Engineer: The target is an AA1-like domain-containing protein from Cyanophyceae, possibly a single domain of it. Its sequence is: MLLNSQHKIGIFLSCLATTTALNMPIASANPLDFRLHNHTRYTIVRIQVSDSRNTNWGPNLIQGNPLRPGEDTNINFNGPVNWCLFDIKAVFSDGDYGEKYEVNLCQITDFYFNP

The starting antibody Fv has a heavy chain (HC) and a light chain (LC), each numbered sequentially: VH: QVQLQESGPGLVKPSETLSLTCTVSGGSISSSDVFWGWIRQPPGKGLEWIGSIKGSRKKFYNPSLKSRVTISVDTSKNQFSLKMNSMTAADTAVYYCARELLYRSEHFDMPSAHLLDYWGQGTLVTVSS VL: QSALTQPPSVSGAPGQRVAISCTGSSAGIFRNTKIHWYQQLPRTAPKLLIYGSNKRPSGVPDRFSGSQSGTSASLVITGLQPEDEADYFCQSVEASTDIHVFGTGTKVTVL

Structure prediction before any mutation:
Amino acid sequence: MLLNSQHKIGIFLSCLATTTALNMPIASANPLDFRLHNHTRYTIVRIQVSDSRNTNWGPNLIQGNPLRPGEDTNINFNGPVNWCLFDIKAVFSDGDYGEKYEVNLCQITDFYFNP
Amino acid sequence: QVQLQESGPGLVKPSETLSLTCTVSGGSISSSDVFWGWIRQPPGKGLEWIGSIKGSRKKFYNPSLKSRVTISVDTSKNQFSLKMNSMTAADTAVYYCARELLYRSEHFDMPSAHLLDYWGQGTLVTVSS
Amino acid sequence: QSALTQPPSVSGAPGQRVAISCTGSSAGIFRNTKIHWYQQLPRTAPKLLIYGSNKRPSGVPDRFSGSQSGTSASLVITGLQPEDEADYFCQSVEASTDIHVFGTGTKVTVL
């Protein structure tokens, strides 16, 4: 199937019940942050996410932390947001790879790799 | 169908800059899922990839040439161009432009490997004093 | 320079079978990416012959076939014809670097 993109749902970081007896603060989320899901049967060893205006792919965002079949992980961004369209590249442990261009990270919270 | 045609000088002096243009007809240079590439072939030798570009933004260059190569797109003229600085005799070659089509992966639902499905006829560039 | 090695030449008589190997010096570039093949007739531009390891574009005769296994890919020509005399190049893209790699090239001679 296609890689899924889901609309940003306006991240709620609620400091729910933690206020009553606990003290868990709400961490501020970057609008570009998303959760990456590996629904394939193959291990992902490299994820690169690049501003669609950039000429380079950038660093491996999961260096040293391969994403095994069925696993997911958070991809977090720092800094101000002035652009929403990003290119995504994934490389699997067997060397197969894929590229998806102009993904609107301002509109999704989850990105899926599906068979 | 899609046709590509190289144009530019056939003779360049050492240390000068090569400038070539590829005109695309029968298709749009802005088509999705395609890259546009430059490849060269020294006389009697094999093929060497120079670089590829998608739109005006995503660019990849052969690391051995990267410091002196620029590829650009002019969408209004449906053209893309190669600029290569500091030419030497070793740069004498036939220069080809080509269309790169993304091939779908068999492991998952994203495009992957790039194939070169249309080539220009090539233009010989000689570097000589 | 190329990480995909091909024999410099192969030959066969008309009607015979020839095979051209394409072998990677590194399992990464070649084991897990698709190999494409190009035919270059004398003094002409290369032409796509086989893509995705084993698929033929429209207009390519079925006597041309490709396969890929392990660290090796192969182009096979059955029923060799005089017009098949050309240079043949394999090609792929290295996944971790996006470098396009061509094979060293093979000249096919029809005896």
């Amino acid at each position: 199937m296609l890689l899924n993109s889901q609309h940003k749902i306006g991240i709620f970081l609620s400091c729910l019940a933690t206020t009553t007896a606990l003290n868990m603060p709400i961490a501020s989320a970057n609008p570009l942050d998303f959760r990456l899901h590996n629904h394939t049967r193959y291990t992902i060893v490299r994820i690169q996410v690049s501003d669609s205006r950039n000429t380079n792919w950038g660093p491996n965002l999961i260096q040293g932390n391969p994403l095994r079949p069925g696993e997911d992980t958070n991809i977090n961004f720092n800094g101000p947001v002035n652009w929403c369209l990003f290119d995504i590249k994934a490389v699997f442990s067997d060397g197969d790879y894929g590229e998806k261009y102009e993904v609107n990270l301002c509109q999704i919270t989850d990105f899926y790799f599906n068979p | 169908q899609v046709q590509l045609q190289e144009s530019g000088p056939g003779l360049v002096k050492p240390s000068e800059t090569l400038s070539l243009t590829c005109t695309v007809s029968g298709g749009s240079i802005s088509s999705s899922d395609v890259f546009w590439g430059w490849i060269r072939q020294p006389p009697g030798k094999g093929l060497e990839w120079i670089g590829s570009i998608k739109g005006s933004r995503k660019k990849f260059y052969n690391p051995s040439l990267k410091s002196r190569v620029t590829i650009s797109v002019d969408t209004s003229k449906n053209q893309f161009s190669l600029k290569m600085n500091s030419m030497t005799a070793a740069d004498t070659a036939v220069y080809y432009c080509a269309r790169e089509l993304l091939y779908r992966s068999e492991h998952f639902d994203m495009p992957s490997a790039h194939l070169l499905d249309y080539w220009g006829q090539g233009t010989l560039v000689t570097v000589s004093s | 320079q190329s990480a995909l090695t091909q024999p410099p030449s192969v030959s066969g008589a008309p009607g015979q079978r020839v095979a051209i190997s394409c072998t990677g010096s590194s399992a990464g570039i070649f084991r897990n990416t698709k190999i494409h093949w190009y035919q270059q007739l004398p003094r002409t531009a290369p032409k796509l012959l086989i893509y995705g390891s084993n698929k033929r574009p429209s207009g390519v005769p079925d006597r041309f076939s490709g396969s890929q296994s392990g660290t090796s890919a192969s182009l096979v020509i059955t029923g060799l014809q005089p017009e098949d005399e050309a240079d043949y190049f394999c090609q792929s893209v290295e996944a971790s670097t996006d470098i396009h790699v061509f094979g060293t090239g093979t000249k096919v001679t029809v005896l």

Where is the site?

Analyst: Mostly on the target's strands and loops from Asp87 to Glu102, together with the stretch from Ser50 to Trp57. It mixes aromatic rings with charged side chains. All structures and binding effects here are computed, with nothing measured.

Engineer: What does HC R57Y/H107R do?

Analyst: Predicted affinity increases, so this candidate becomes the baseline. In CDR-H3, His107 hydrogen-bonds to target Asp94, whereas Arg107 forms salt bridges with Asp94 and Asp96, still lying against Tyr42. A lasting positive charge plausibly suits that acidic patch. In CDR-H2, Tyr57 keeps the contact with target Arg53 but gives up a salt bridge to Glu102.

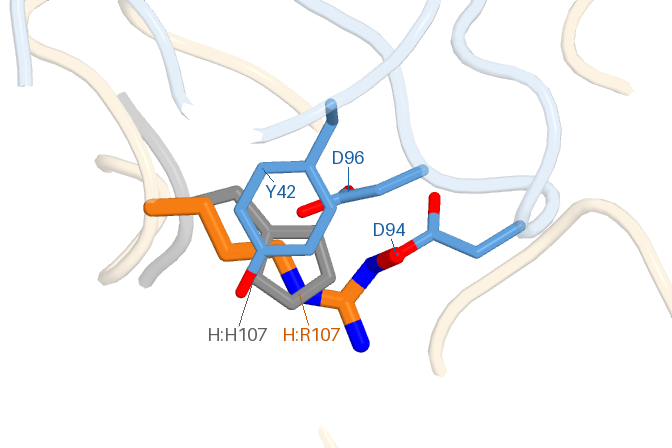
HC H107R near Tyr42, Asp94 and Asp96, with the old side chain gray, the new one orange and target residues blue. Only one of the repeated predictions is pictured each time, with dashes for its possible hydrogen bonds; a bond that most other predictions lack is treated as absent in the text.

Engineer: How about HC K59L/L102E?

Analyst: It is predicted to weaken binding sharply, and the baseline stays. Lys59 in CDR-H2 only grazes target Thr55, while Leu102 in CDR-H3 rests against Tyr101. The candidate cannot be placed reliably, so its contacts are unknown. A glutamate near target Glu99 may be repelled, but either change could contribute.

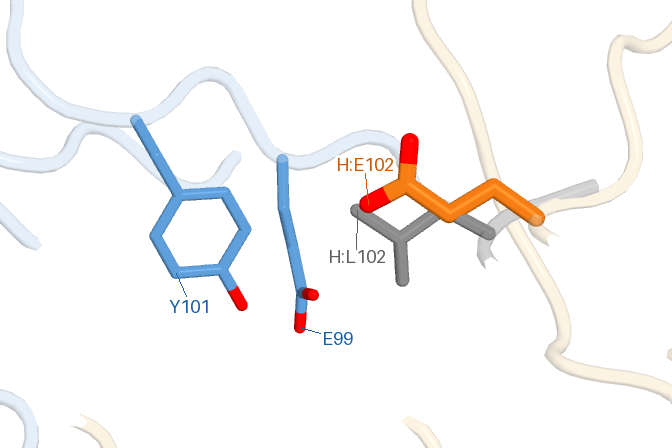
HC L102E with target Glu99 and Tyr101.

Engineer: And HC P111L with LC S96L?

Analyst: Predicted affinity increases, and both are carried forward. HC Leu111 keeps proline's backbone hydrogen bond to target Glu99 and also reaches Tyr101. In CDR-L3, Ser96 hardly engages the target, but Leu96 sits against Arg46 and Val91. Both probably help by covering nonpolar surface.

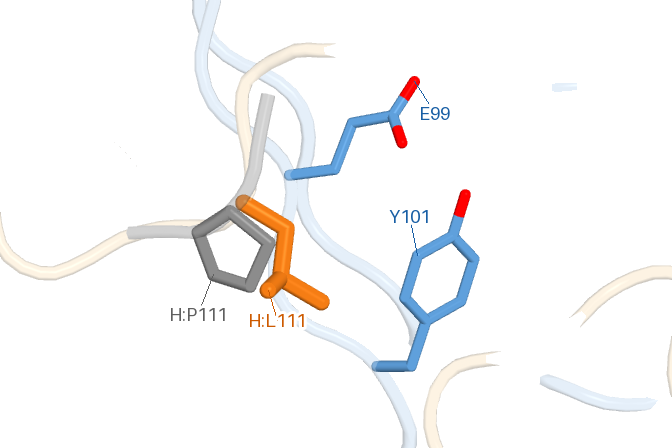
HC P111L with target Glu99 and Tyr101.

Engineer: What happens with HC F108V and LC R31H?

Analyst: Predicted affinity is essentially unchanged, so neither is kept. In CDR-H3, the smaller Val108 retains target Thr40 and Phe92, trading Tyr42 and Asp96 for Phe113. The ring seems dispensable in this pairing. LC position 31, in CDR-L1, stays at the fringe with either residue.

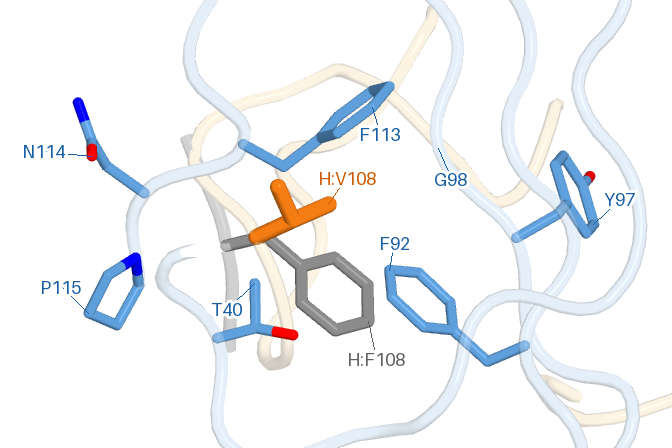
HC F108V with target residues including Thr40, Phe92 and Phe113.

Engineer: What about HC R107H/L111F?

Analyst: A large decrease in predicted affinity leaves the baseline in place. His107 still meets target Tyr42, but the salt bridges to Asp94 and Asp96 disappear. Phe111 keeps the backbone bond to Glu99 and loses Tyr101. The missing charge is a likely cause, though the bulkier ring may also cost something.

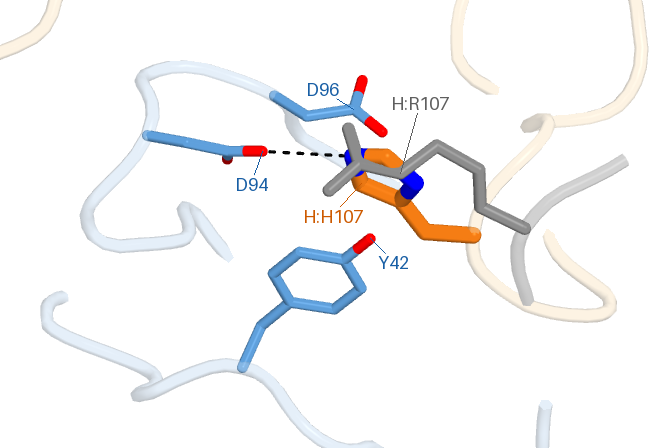
HC R107H with target Tyr42, Asp94 and Asp96.

Engineer: How does LC T33I/N54D fare?

Analyst: Predicted binding holds about level, and the baseline stands. Position 33 in CDR-L1 only brushes target Gly95 before and after, and position 54 in CDR-L2 has no lasting contact either way. HC Leu111 slips off Tyr101 and HC Ser112 gains hydrogen bonds, with no evident net effect.

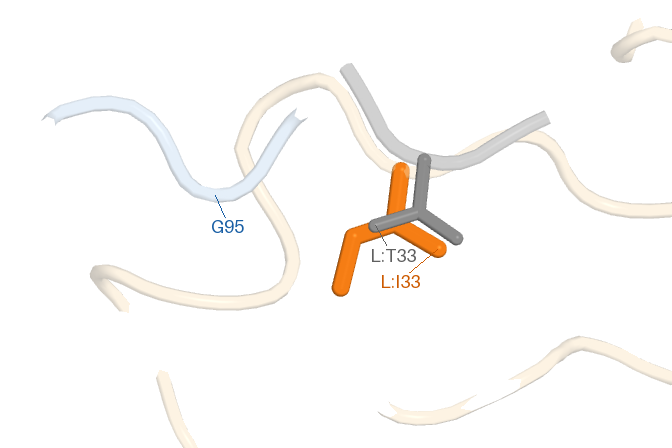
LC T33I with target Gly95.

Engineer: And HC F108Y/S112F?

Analyst: This pair is predicted to weaken binding and is dropped. Tyr108 keeps target Thr40 and Phe92 but loses Tyr42 and Asp96. Also in CDR-H3, Phe112 leans on Tyr97 in place of serine's backbone hydrogen bond. HC Arg104 comes close to the similarly charged target Lys100, so the added bulk may be displacing the loop.

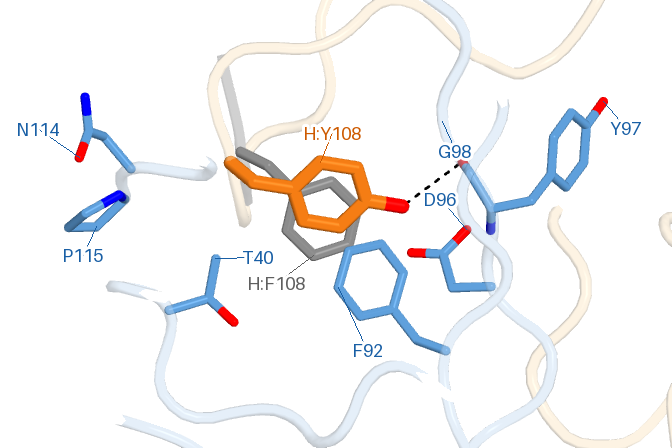
HC F108Y with target residues including Thr40, Phe92 and Asp96.

Engineer: What does HC L102F/S112L give?

Analyst: Predicted affinity decreases steeply, so the baseline remains. Phe102 contacts target Tyr101 as leucine does. Leu112 loses the backbone bond to Tyr97 and merely skims Asp96 through Gly98. Both larger residues tried at 112 lose that bond, suggesting a small one fits better, although neither is tested alone.

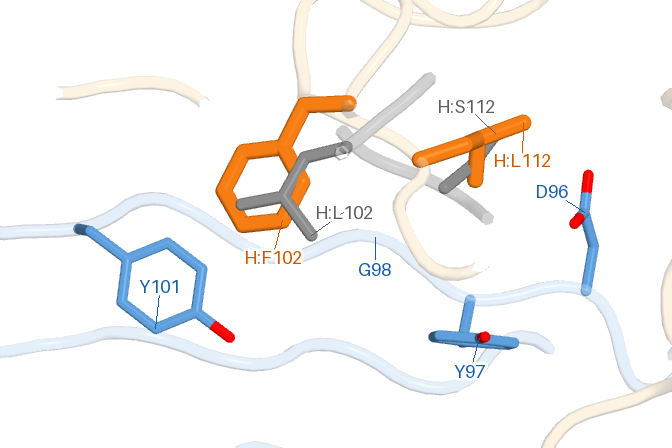
HC S112L/L102F with target Asp96, Tyr97, Gly98 and Tyr101.

Engineer: How about HC D109M/H114I?

Analyst: It is predicted to weaken binding greatly, and neither CDR-H3 change is kept. Met109 touches target Leu2 instead of making aspartate's backbone bond with Asn114. His114 lies against target Tyr97 and hydrogen-bonds to Glu99, while Ile114 scarcely reaches either and has no polar side-chain group. Nonpolar bulk appears a poor substitute for these bonds.

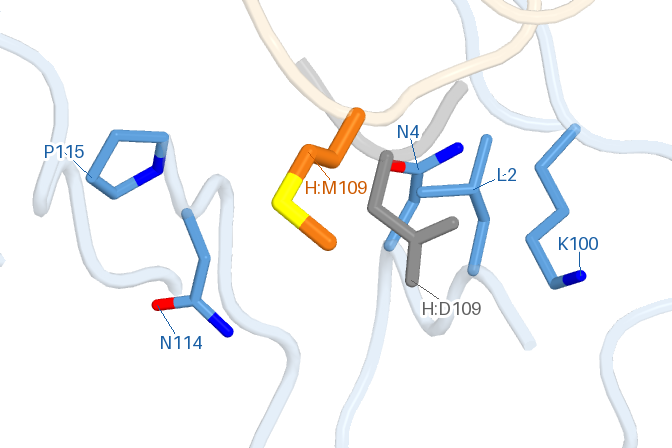
HC D109M with target residues including Leu2, Lys100 and Asn114.

Engineer: And HC Y57R with LC A95V?

Analyst: There is no appreciable change in predicted affinity, so the baseline holds. HC Arg57 keeps target Arg53 and recovers the Glu102 salt bridge. In CDR-L3, Val95 keeps alanine's contacts with Lys89 and Tyr97 and adds Val91, which LC Leu96 loses. This hints that Arg107 matters more than Tyr57 in the earlier gain, without isolating it.

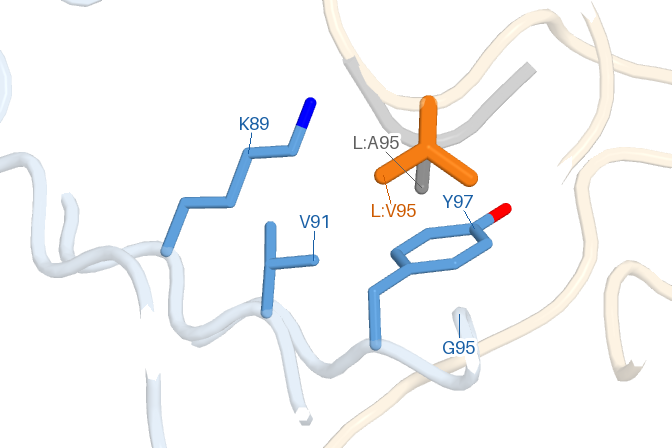
LC A95V with target Lys89, Val91, Gly95 and Tyr97.

Engineer: What about HC K54Y/K59L?

Analyst: Predicted affinity decreases, and both are discarded. In CDR-H2, Tyr54 meets target Tyr101 as lysine does, and Leu59 settles more closely on Thr55. Those contacts don't explain the decline. Removing positive charge near an acidic surface might, as might small contact losses elsewhere.

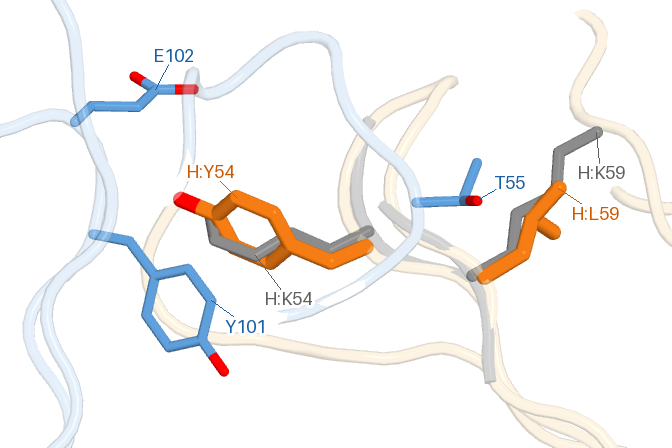
HC K54Y/K59L with target Thr55, Tyr101 and Glu102.

Engineer: And HC K54R/K59R?

Analyst: These are predicted to strengthen binding, and they enter the baseline. Arg54 stays on target Tyr101 and adds a salt bridge to Glu102. Arg59 lies against Thr55 and forms a backbone hydrogen bond with it. Between them, HC Lys58 gains contacts with target Asp51, Asn56 and Trp57. Arginine keeps the charge with longer reach, which may seat CDR-H2 more snugly.

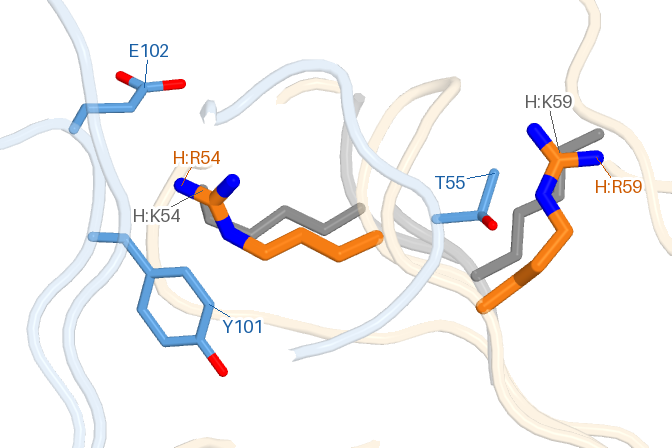
HC K54R/K59R with target Thr55, Tyr101 and Glu102.

Engineer: What does HC F35W with LC V93F do?

Analyst: Predicted affinity increases, making this the baseline. In CDR-H1, Phe35 simply rests on target Tyr101, while Trp35, whose ring carries an NH donor, hydrogen-bonds to it. In CDR-L3, Phe93 reaches Tyr97, which valine hardly meets. Each larger ring engages a target tyrosine, and their contributions can't be separated.

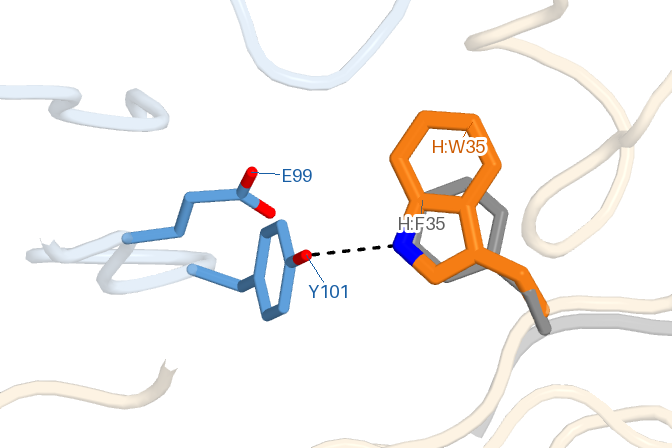
HC F35W with target Glu99 and Tyr101.

Engineer: How does HC R54T/L111E fare?

Analyst: Predicted affinity decreases heavily, so the baseline is retained. The short Thr54 loses arginine's contact with target Tyr101. Glu111 keeps the backbone bond to Glu99 but also loses Tyr101, and its charge may be unwelcome beside that glutamate.

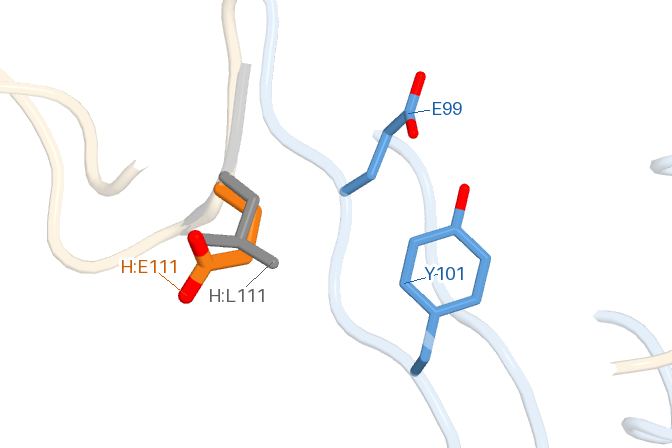
HC L111E with target Glu99 and Tyr101.

Engineer: Which design comes out best overall?

Analyst: The one carrying HC F35W/K54R/R57Y/K59R/H107R/P111L and LC V93F/S96L. It has a confidently modelled interface and is predicted to bind far more strongly than the start. Its sequence is: VH: QVQLQESGPGLVKPSETLSLTCTVSGGSISSSDVWWGWIRQPPGKGLEWIGSIRGSYKRFYNPSLKSRVTISVDTSKNQFSLKMNSMTAADTAVYYCARELLYRSERFDMLSAHLLDYWGQGTLVTVSS VL: QSALTQPPSVSGAPGQRVAISCTGSSAGIFRNTKIHWYQQLPRTAPKLLIYGSNKRPSGVPDRFSGSQSGTSASLVITGLQPEDEADYFCQSFEALTDIHVFGTGTKVTVL

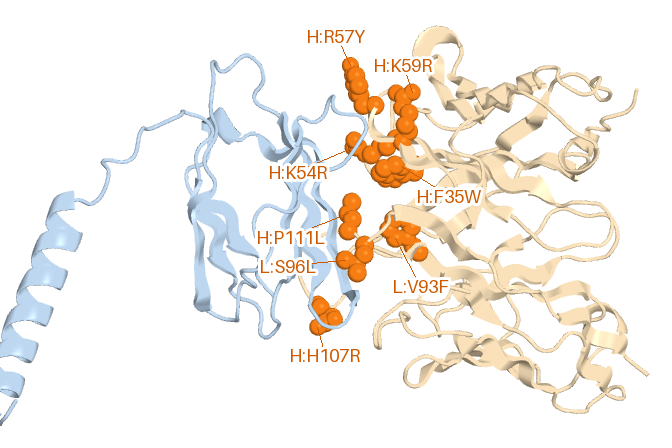
The whole final complex, with the target pale blue, the binder pale orange and side chains that differ from the start as orange spheres.

Engineer: So what does this target want from a binder?

Analyst: The predictions favor positive charge facing its acidic residues: HC Arg107 at Asp94 and Asp96, and HC Lys58 at Asp87. They also favor arginines at HC 54 and 59, although Arg54's salt bridge to Glu102 does not persist in the final model. LC Asp98 supplies the opposite charge for target Lys89.

The target's tyrosines suit nonpolar or aromatic partners: HC Trp35, Leu102 and Leu111 around Tyr101, and LC Phe93 at Tyr97. LC Leu96 covers target Val91, while HC Phe108 and Met110 cover Phe92 and Phe113, respectively. Hydrogen bonds worth preserving include those from the HC backbone at 109 and 111, and from HC His114 to target Glu99.

The predictions argue against glutamate at HC 102 or 111, bulk at HC 112, nonpolar replacements at HC 109 and 114, and removing the positive charge at HC 54, 59 or 107. Since every change comes paired with another, these single-position preferences remain inferences.